Our target is a DUF2442 domain-containing protein from Methylobacterium, or possibly one domain of it: MDEEDYALATARGQARANEPRAVGARYLSVPDTLVVTLSTGMELHVPVARIEGLAQAAAEDLHEIEVSPAGTGLHFPRLDADVYVPGLLAGITGSARWMARLPAAQAPAA

Our starting nanobody, numbered sequentially along the chain, is: QVQLVESGGGLVQAGGSLRLSCAASGLTLSSLDVGWFRQAPGKEREFVAAIAIDGSTEYADSVKGRFTISRDNSKNTQYLQMNSLKPEDTAVYYCAAWSFKPSDFEGFGFYWGQGTQVTVSS

Every structure and effect here comes from computational prediction of the interface, not from measurement.

We begin with Phe105→Tyr in the nanobody's CDR3. Per the model, binding moves neither up nor down. Both rings lie against the target's Gly73 and Asp82, and the backbone hydrogen bond to Asp82 survives. Tyrosine also reaches the target's Ser68, to no evident benefit, so the starting design remains the incumbent.

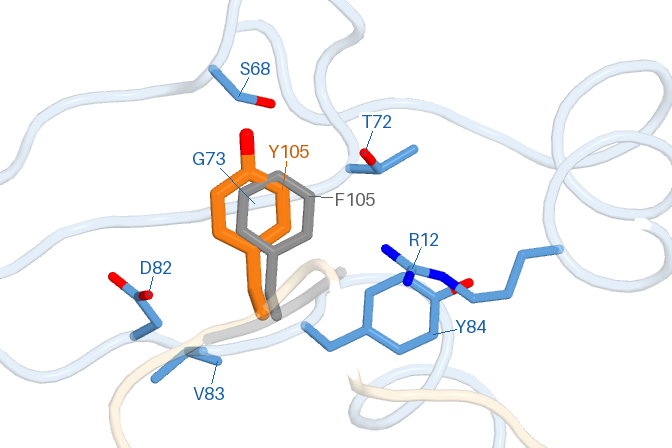
Phe105→Tyr, old side chain in gray and new in orange, with target residues including Ser68, Gly73 and Asp82 in blue. Here and below, any dashes link polar atoms that lie close in one sampled model; the discussion ignores those that don't recur across predictions.

Gly26→Ala + Lys101→Arg seems to leave predicted affinity intact. Position 26, in CDR1, has no lasting contact either way. In CDR3, Lys101 forms a salt bridge with the target's Asp5, whereas arginine only grazes the target's Asp82, so that bridge looks dispensable.

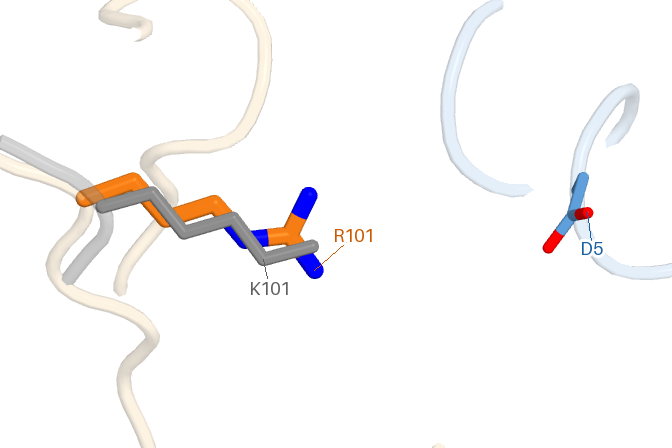
Lys101→Arg, with the target's Asp5.

From what the model says, Trp98→His + Gly107→Met + Gly109→Gln, all in CDR3, likely diminishes binding. The mutant cannot be placed reliably. Trp98 rests on the target's Ile92, Ser95 and Ala96 and hydrogen-bonds to the Gly94 backbone, while the glycines make little or no contact. Smaller histidine may cover that patch poorly, or the loop may need its glycines' flexibility.

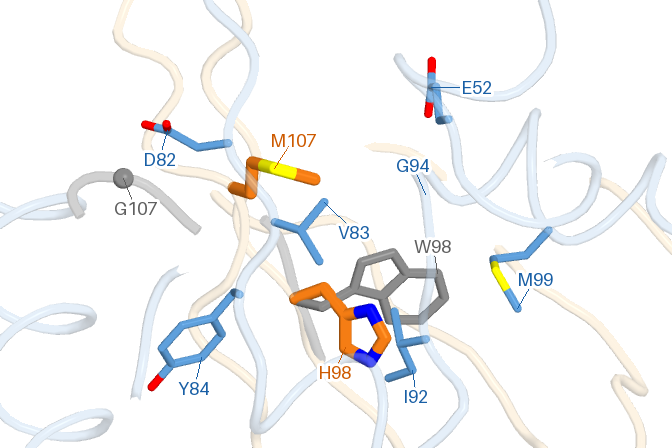
Trp98→His and Gly107→Met overlaid on the earlier pose, with the target's Tyr84, Ile92 and Gly94.

With Leu32→Met in CDR1, modelled binding holds level with the incumbent. Leucine only brushes the target's Leu8, so little is at stake when the pose shifts and methionine finds no steady partner.

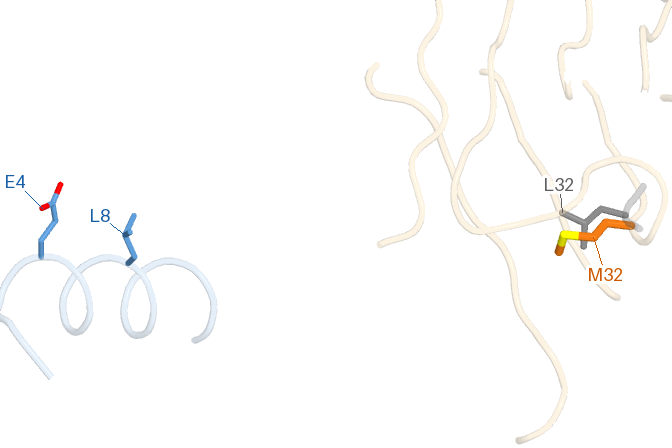
Leu32→Met, with the target's Glu4 and Leu8.

Phe110→Ile in CDR3 seems to preserve predicted affinity. The ring spans the target's Tyr84, Pro86, Gly87, Ala90 and Ile92, while isoleucine keeps only Tyr84 and Ile92. Hydrophobic contact with that pair is apparently enough.

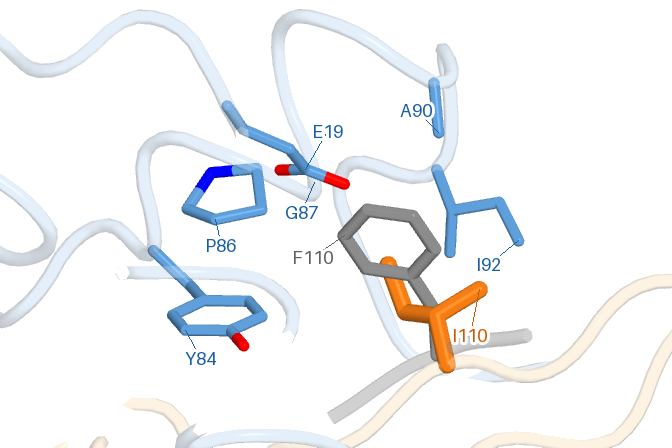
Phe110→Ile, with the target's Tyr84, Pro86, Ala90 and Ile92.

The model says Ser99→Arg, also in CDR3, likely has no effect on binding. Serine just skims the target's Leu8, and arginine forms salt bridges with the target's Asp2 and Asp5. The charges match, but exposed ion pairs often barely repay the cost of shedding water.

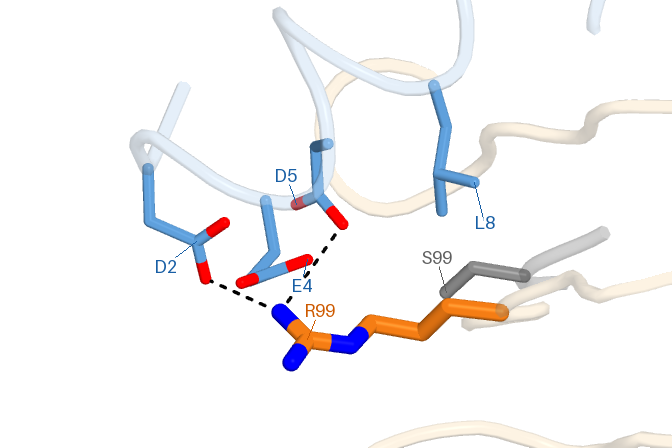
Ser99→Arg, with the target's Asp2, Asp5 and Leu8.

After Leu32→Asn + Glu106→Tyr + Phe110→Arg, predicted binding moves downward, with no dependable binding geometry. Leu32 and CDR3's Glu106 have little contact to lose. That makes the charge introduced at 110, facing a largely hydrophobic patch, my suspect, though this mutant doesn't isolate it.

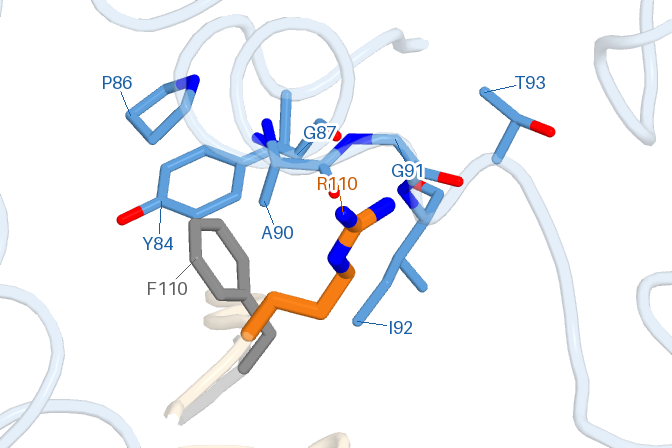
Phe110→Arg overlaid on the earlier pose, with the target's Tyr84, Pro86 and Ile92.

Asp33→Asn + Ala50→Val + Gly107→Arg seems to diminish predicted affinity, and again the placement is uncertain. CDR1's Asp33 hydrogen-bonds to the backbone of the target's Ala96, which CDR2's Ala50 lightly touches. The swaps might weaken that bond, crowd Ala96 or stiffen CDR3 at the non-contacting Gly107. We can't tell which.

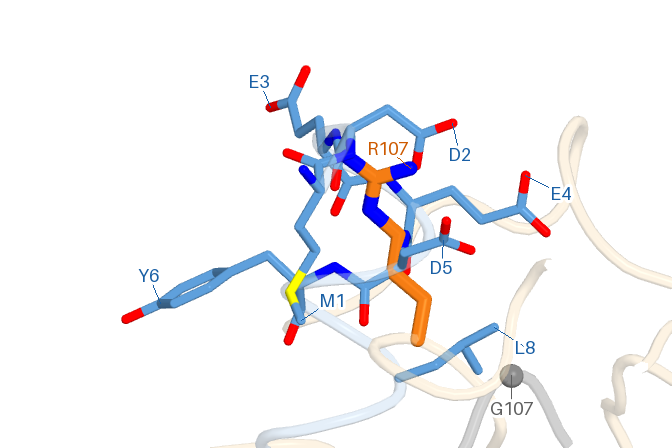
Gly107→Arg overlaid on the earlier pose, with the target's Asp2, Glu4 and Asp5.

According to the model, Ile53→Arg + Glu58→Tyr in CDR2 likely enhances binding. Isoleucine has no regular partner, whereas arginine pairs with the target's Asp2 and Asp5. Tyrosine keeps glutamate's contacts with the target's Arg97 and Ala100 and adds Ala96, plausibly because a flat ring suits that helical surface. Elsewhere, the nanobody's Thr28, Phe105 and Phe108 gain contacts with the target's Glu4, Thr72 and Ile92, respectively. Neither swap can claim the credit alone, and we carry both into the new incumbent.

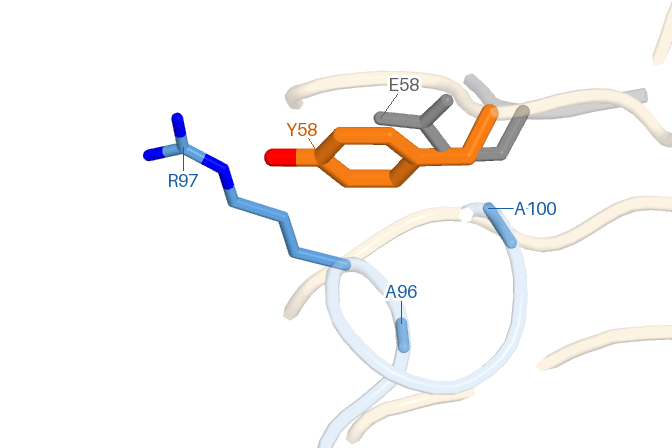
Glu58→Tyr, with the target's Ala96, Arg97 and Ala100.

Per the model, Phe100→Leu in CDR3 moves binding downward from this incumbent. Phenylalanine covers the target's Glu52, Thr93, Gly94 and Ser95, but leucine keeps only Gly94, suggesting it is too small. The pose also shifts, and the nanobody loses contacts with the target's Glu4, Asp5 and Leu8.

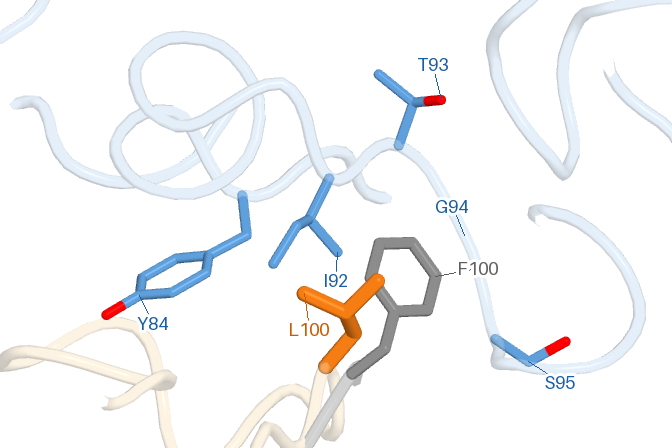
Phe100→Leu, with the old binder overlaid on the new pose beside the target's Thr93, Gly94 and Ser95.

Arg53→Asn + Phe100→Leu + Pro102→Ser seems to diminish predicted affinity sharply, leaving no trustworthy pose. On top of the unfavorable leucine, it removes the charge behind Arg53's salt bridges. It may also loosen CDR3 at Pro102, whose backbone hydrogen-bonds to that of the target's Asp82.

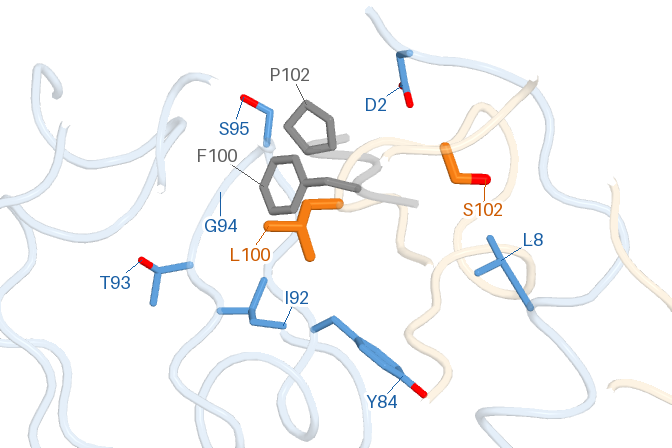
Phe100→Leu and Pro102→Ser, with the target's Tyr84, Ile92 and Gly94.

From what the model says, Pro102→Thr likely leaves binding unchanged. The backbone bond to the target's Asp82 persists, so it doesn't require proline. Threonine adds contacts with the target's Glu52 and Gly53, while a shift in pose costs contacts with its Glu4, Asp5 and Leu8.

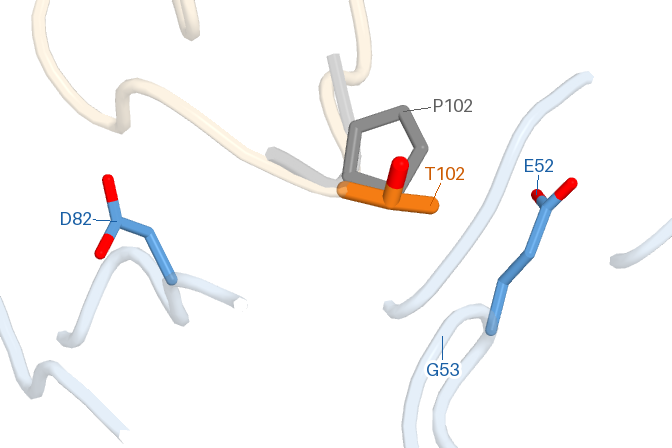
Pro102→Thr, with the target's Glu52, Gly53 and Asp82.

After Tyr111→Asn in CDR3, computed binding neither rises nor falls. Tyrosine leans on the target's Ala11, while asparagine only grazes it and Leu8. The nanobody's Asp104 gains a backbone hydrogen bond to the target's Asp82, which may offset a minor loss.

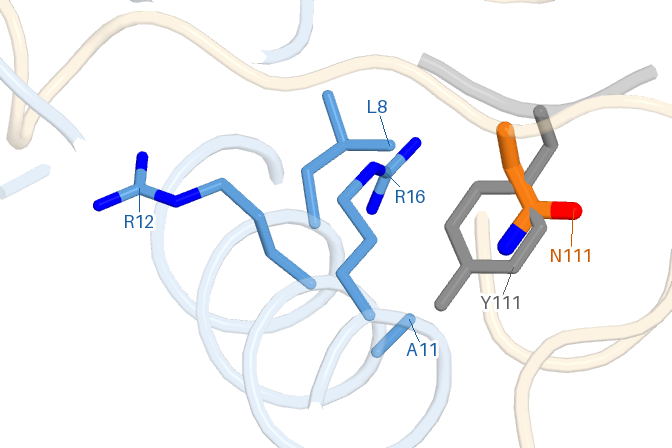
Tyr111→Asn, with the target's Leu8, Ala11 and Arg12.

Ala52→Trp + Trp98→Leu + Phe110→Tyr seems to cut predicted affinity substantially, and the model cannot settle on a complex. CDR2's Ala52 just touches the target's Ala96, so tryptophan may not fit. Leucine gives up Trp98's ring and its hydrogen-bond donor, and tyrosine brings a hydroxyl to the hydrophobic patch at 110. Any of these could contribute.

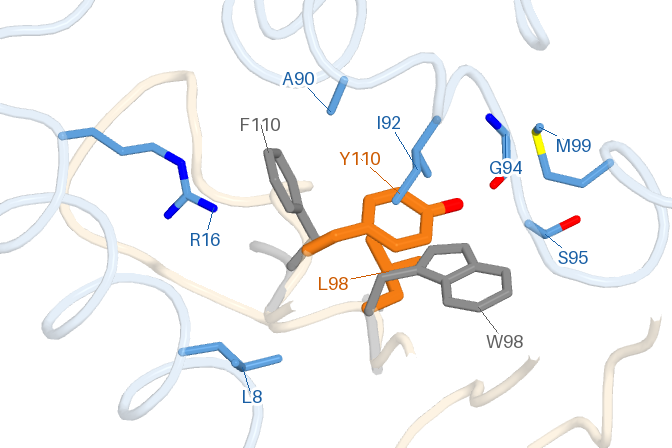
Phe110→Tyr and Trp98→Leu overlaid on the earlier pose, with the target's Ala90, Ile92 and Gly94.

The model says Phe100→Trp likely enhances binding. Tryptophan keeps phenylalanine's contacts and extends to the target's Val83, Tyr84 and Ile92. As the pose shifts, the nanobody's Phe105 gains contact with Val83 and a backbone hydrogen bond to the target's Thr72. Leucine, phenylalanine and tryptophan thus form a rising series, suggesting this site rewards a broad aromatic surface. Contacts with the target's Glu4, Asp5 and Leu8 vanish here too, so their loss probably doesn't explain leucine's result. This mutant becomes the incumbent.

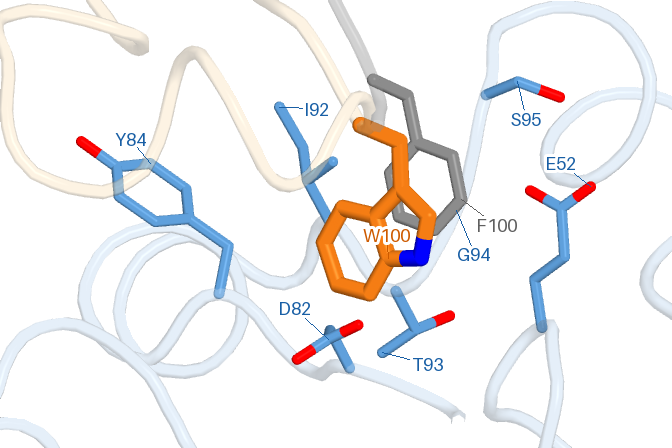
Phe100→Trp, with the target's Glu52, Tyr84, Ile92 and Gly94.

With Leu32→Tyr + Glu106→Asp, predicted binding moves downward. Tyrosine, replacing a leucine now out of contact, only brushes the target's Arg12. The shorter aspartate loses glutamate's faint contact with the target's Ala70 and Thr72. Perhaps more important, the pose shifts and our Trp100 loses the target's Val83, Tyr84 and Ser95.

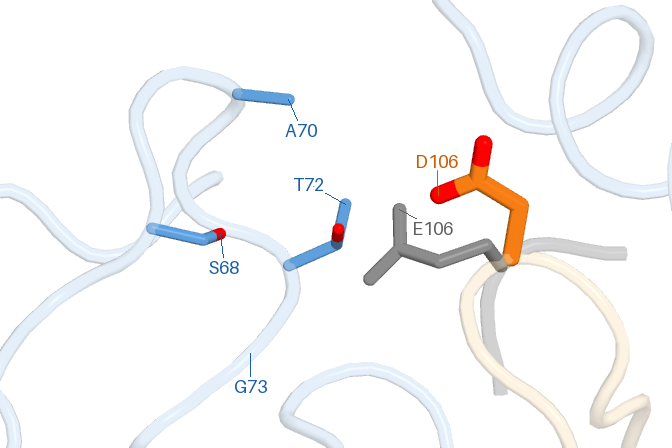
Glu106→Asp, with the target's Ala70 and Thr72.

Glu106→Asp + Phe108→Leu + Phe110→Leu seems to enhance predicted affinity. This time aspartate hydrogen-bonds to the target's Thr72, so its behavior depends on the accompanying swaps. Position 108 has no stable contact before or after. Leu110 gives up the target's Ala90 but retains Tyr84, Ile92 and a backbone hydrogen bond to Arg16. Our Trp100 also gains a hydrogen bond to the backbone of the target's Asp82. Smaller side chains may let the loop seat better, though no swap is isolated, and we keep all three.

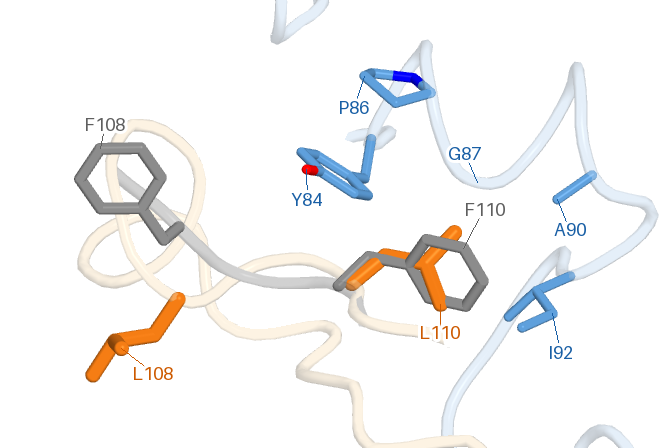
Phe110→Leu and Phe108→Leu, with the old binder overlaid on the new pose beside the target's Tyr84, Ala90 and Ile92.

That gives our best design, carrying Ile53→Arg + Glu58→Tyr + Phe100→Trp + Glu106→Asp + Phe108→Leu + Phe110→Leu. It is predicted to bind far better than the start, with moderate confidence in the interface.

Its sequence is: QVQLVESGGGLVQAGGSLRLSCAASGLTLSSLDVGWFRQAPGKEREFVAAIARDGSTYYADSVKGRFTISRDNSKNTQYLQMNSLKPEDTAVYYCAAWSWKPSDFDGLGLYWGQGTQVTVSS

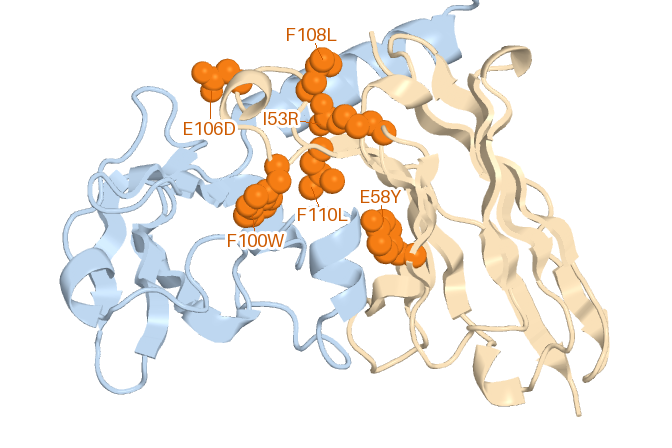
The final complex, target in pale blue and nanobody in pale orange, with side chains that differ from the start as orange spheres.

So what does this target want? The predictions favor hydrophobic coverage of its surface from Asp82 to Ala100, secured by hydrogen bonds to its backbone. The clearest preference is for a large aromatic at nanobody position 100, ideally tryptophan. Position 105 accepts phenylalanine or tyrosine, and 110 accepts phenylalanine, isoleucine or leucine against the target's Tyr84 and Ile92.

The best design also keeps Trp98 and Asp33 bonded to the target's backbone, with framework residues Phe37, Phe47 and Trp112 adding hydrophobic contact. Tyr58 on the target's helix and Asp106 at its Thr72 are favored, though only as parts of combinations.

The predictions argue against shrinking position 100 and, less firmly, against replacing Trp98 or Gly107, crowding the target's Ala96, or putting a charge at 110. They give little reason to chase salt bridges to the target's acidic N-terminus: Arg99's bring no predicted gain, and Arg53's are absent from the final interface.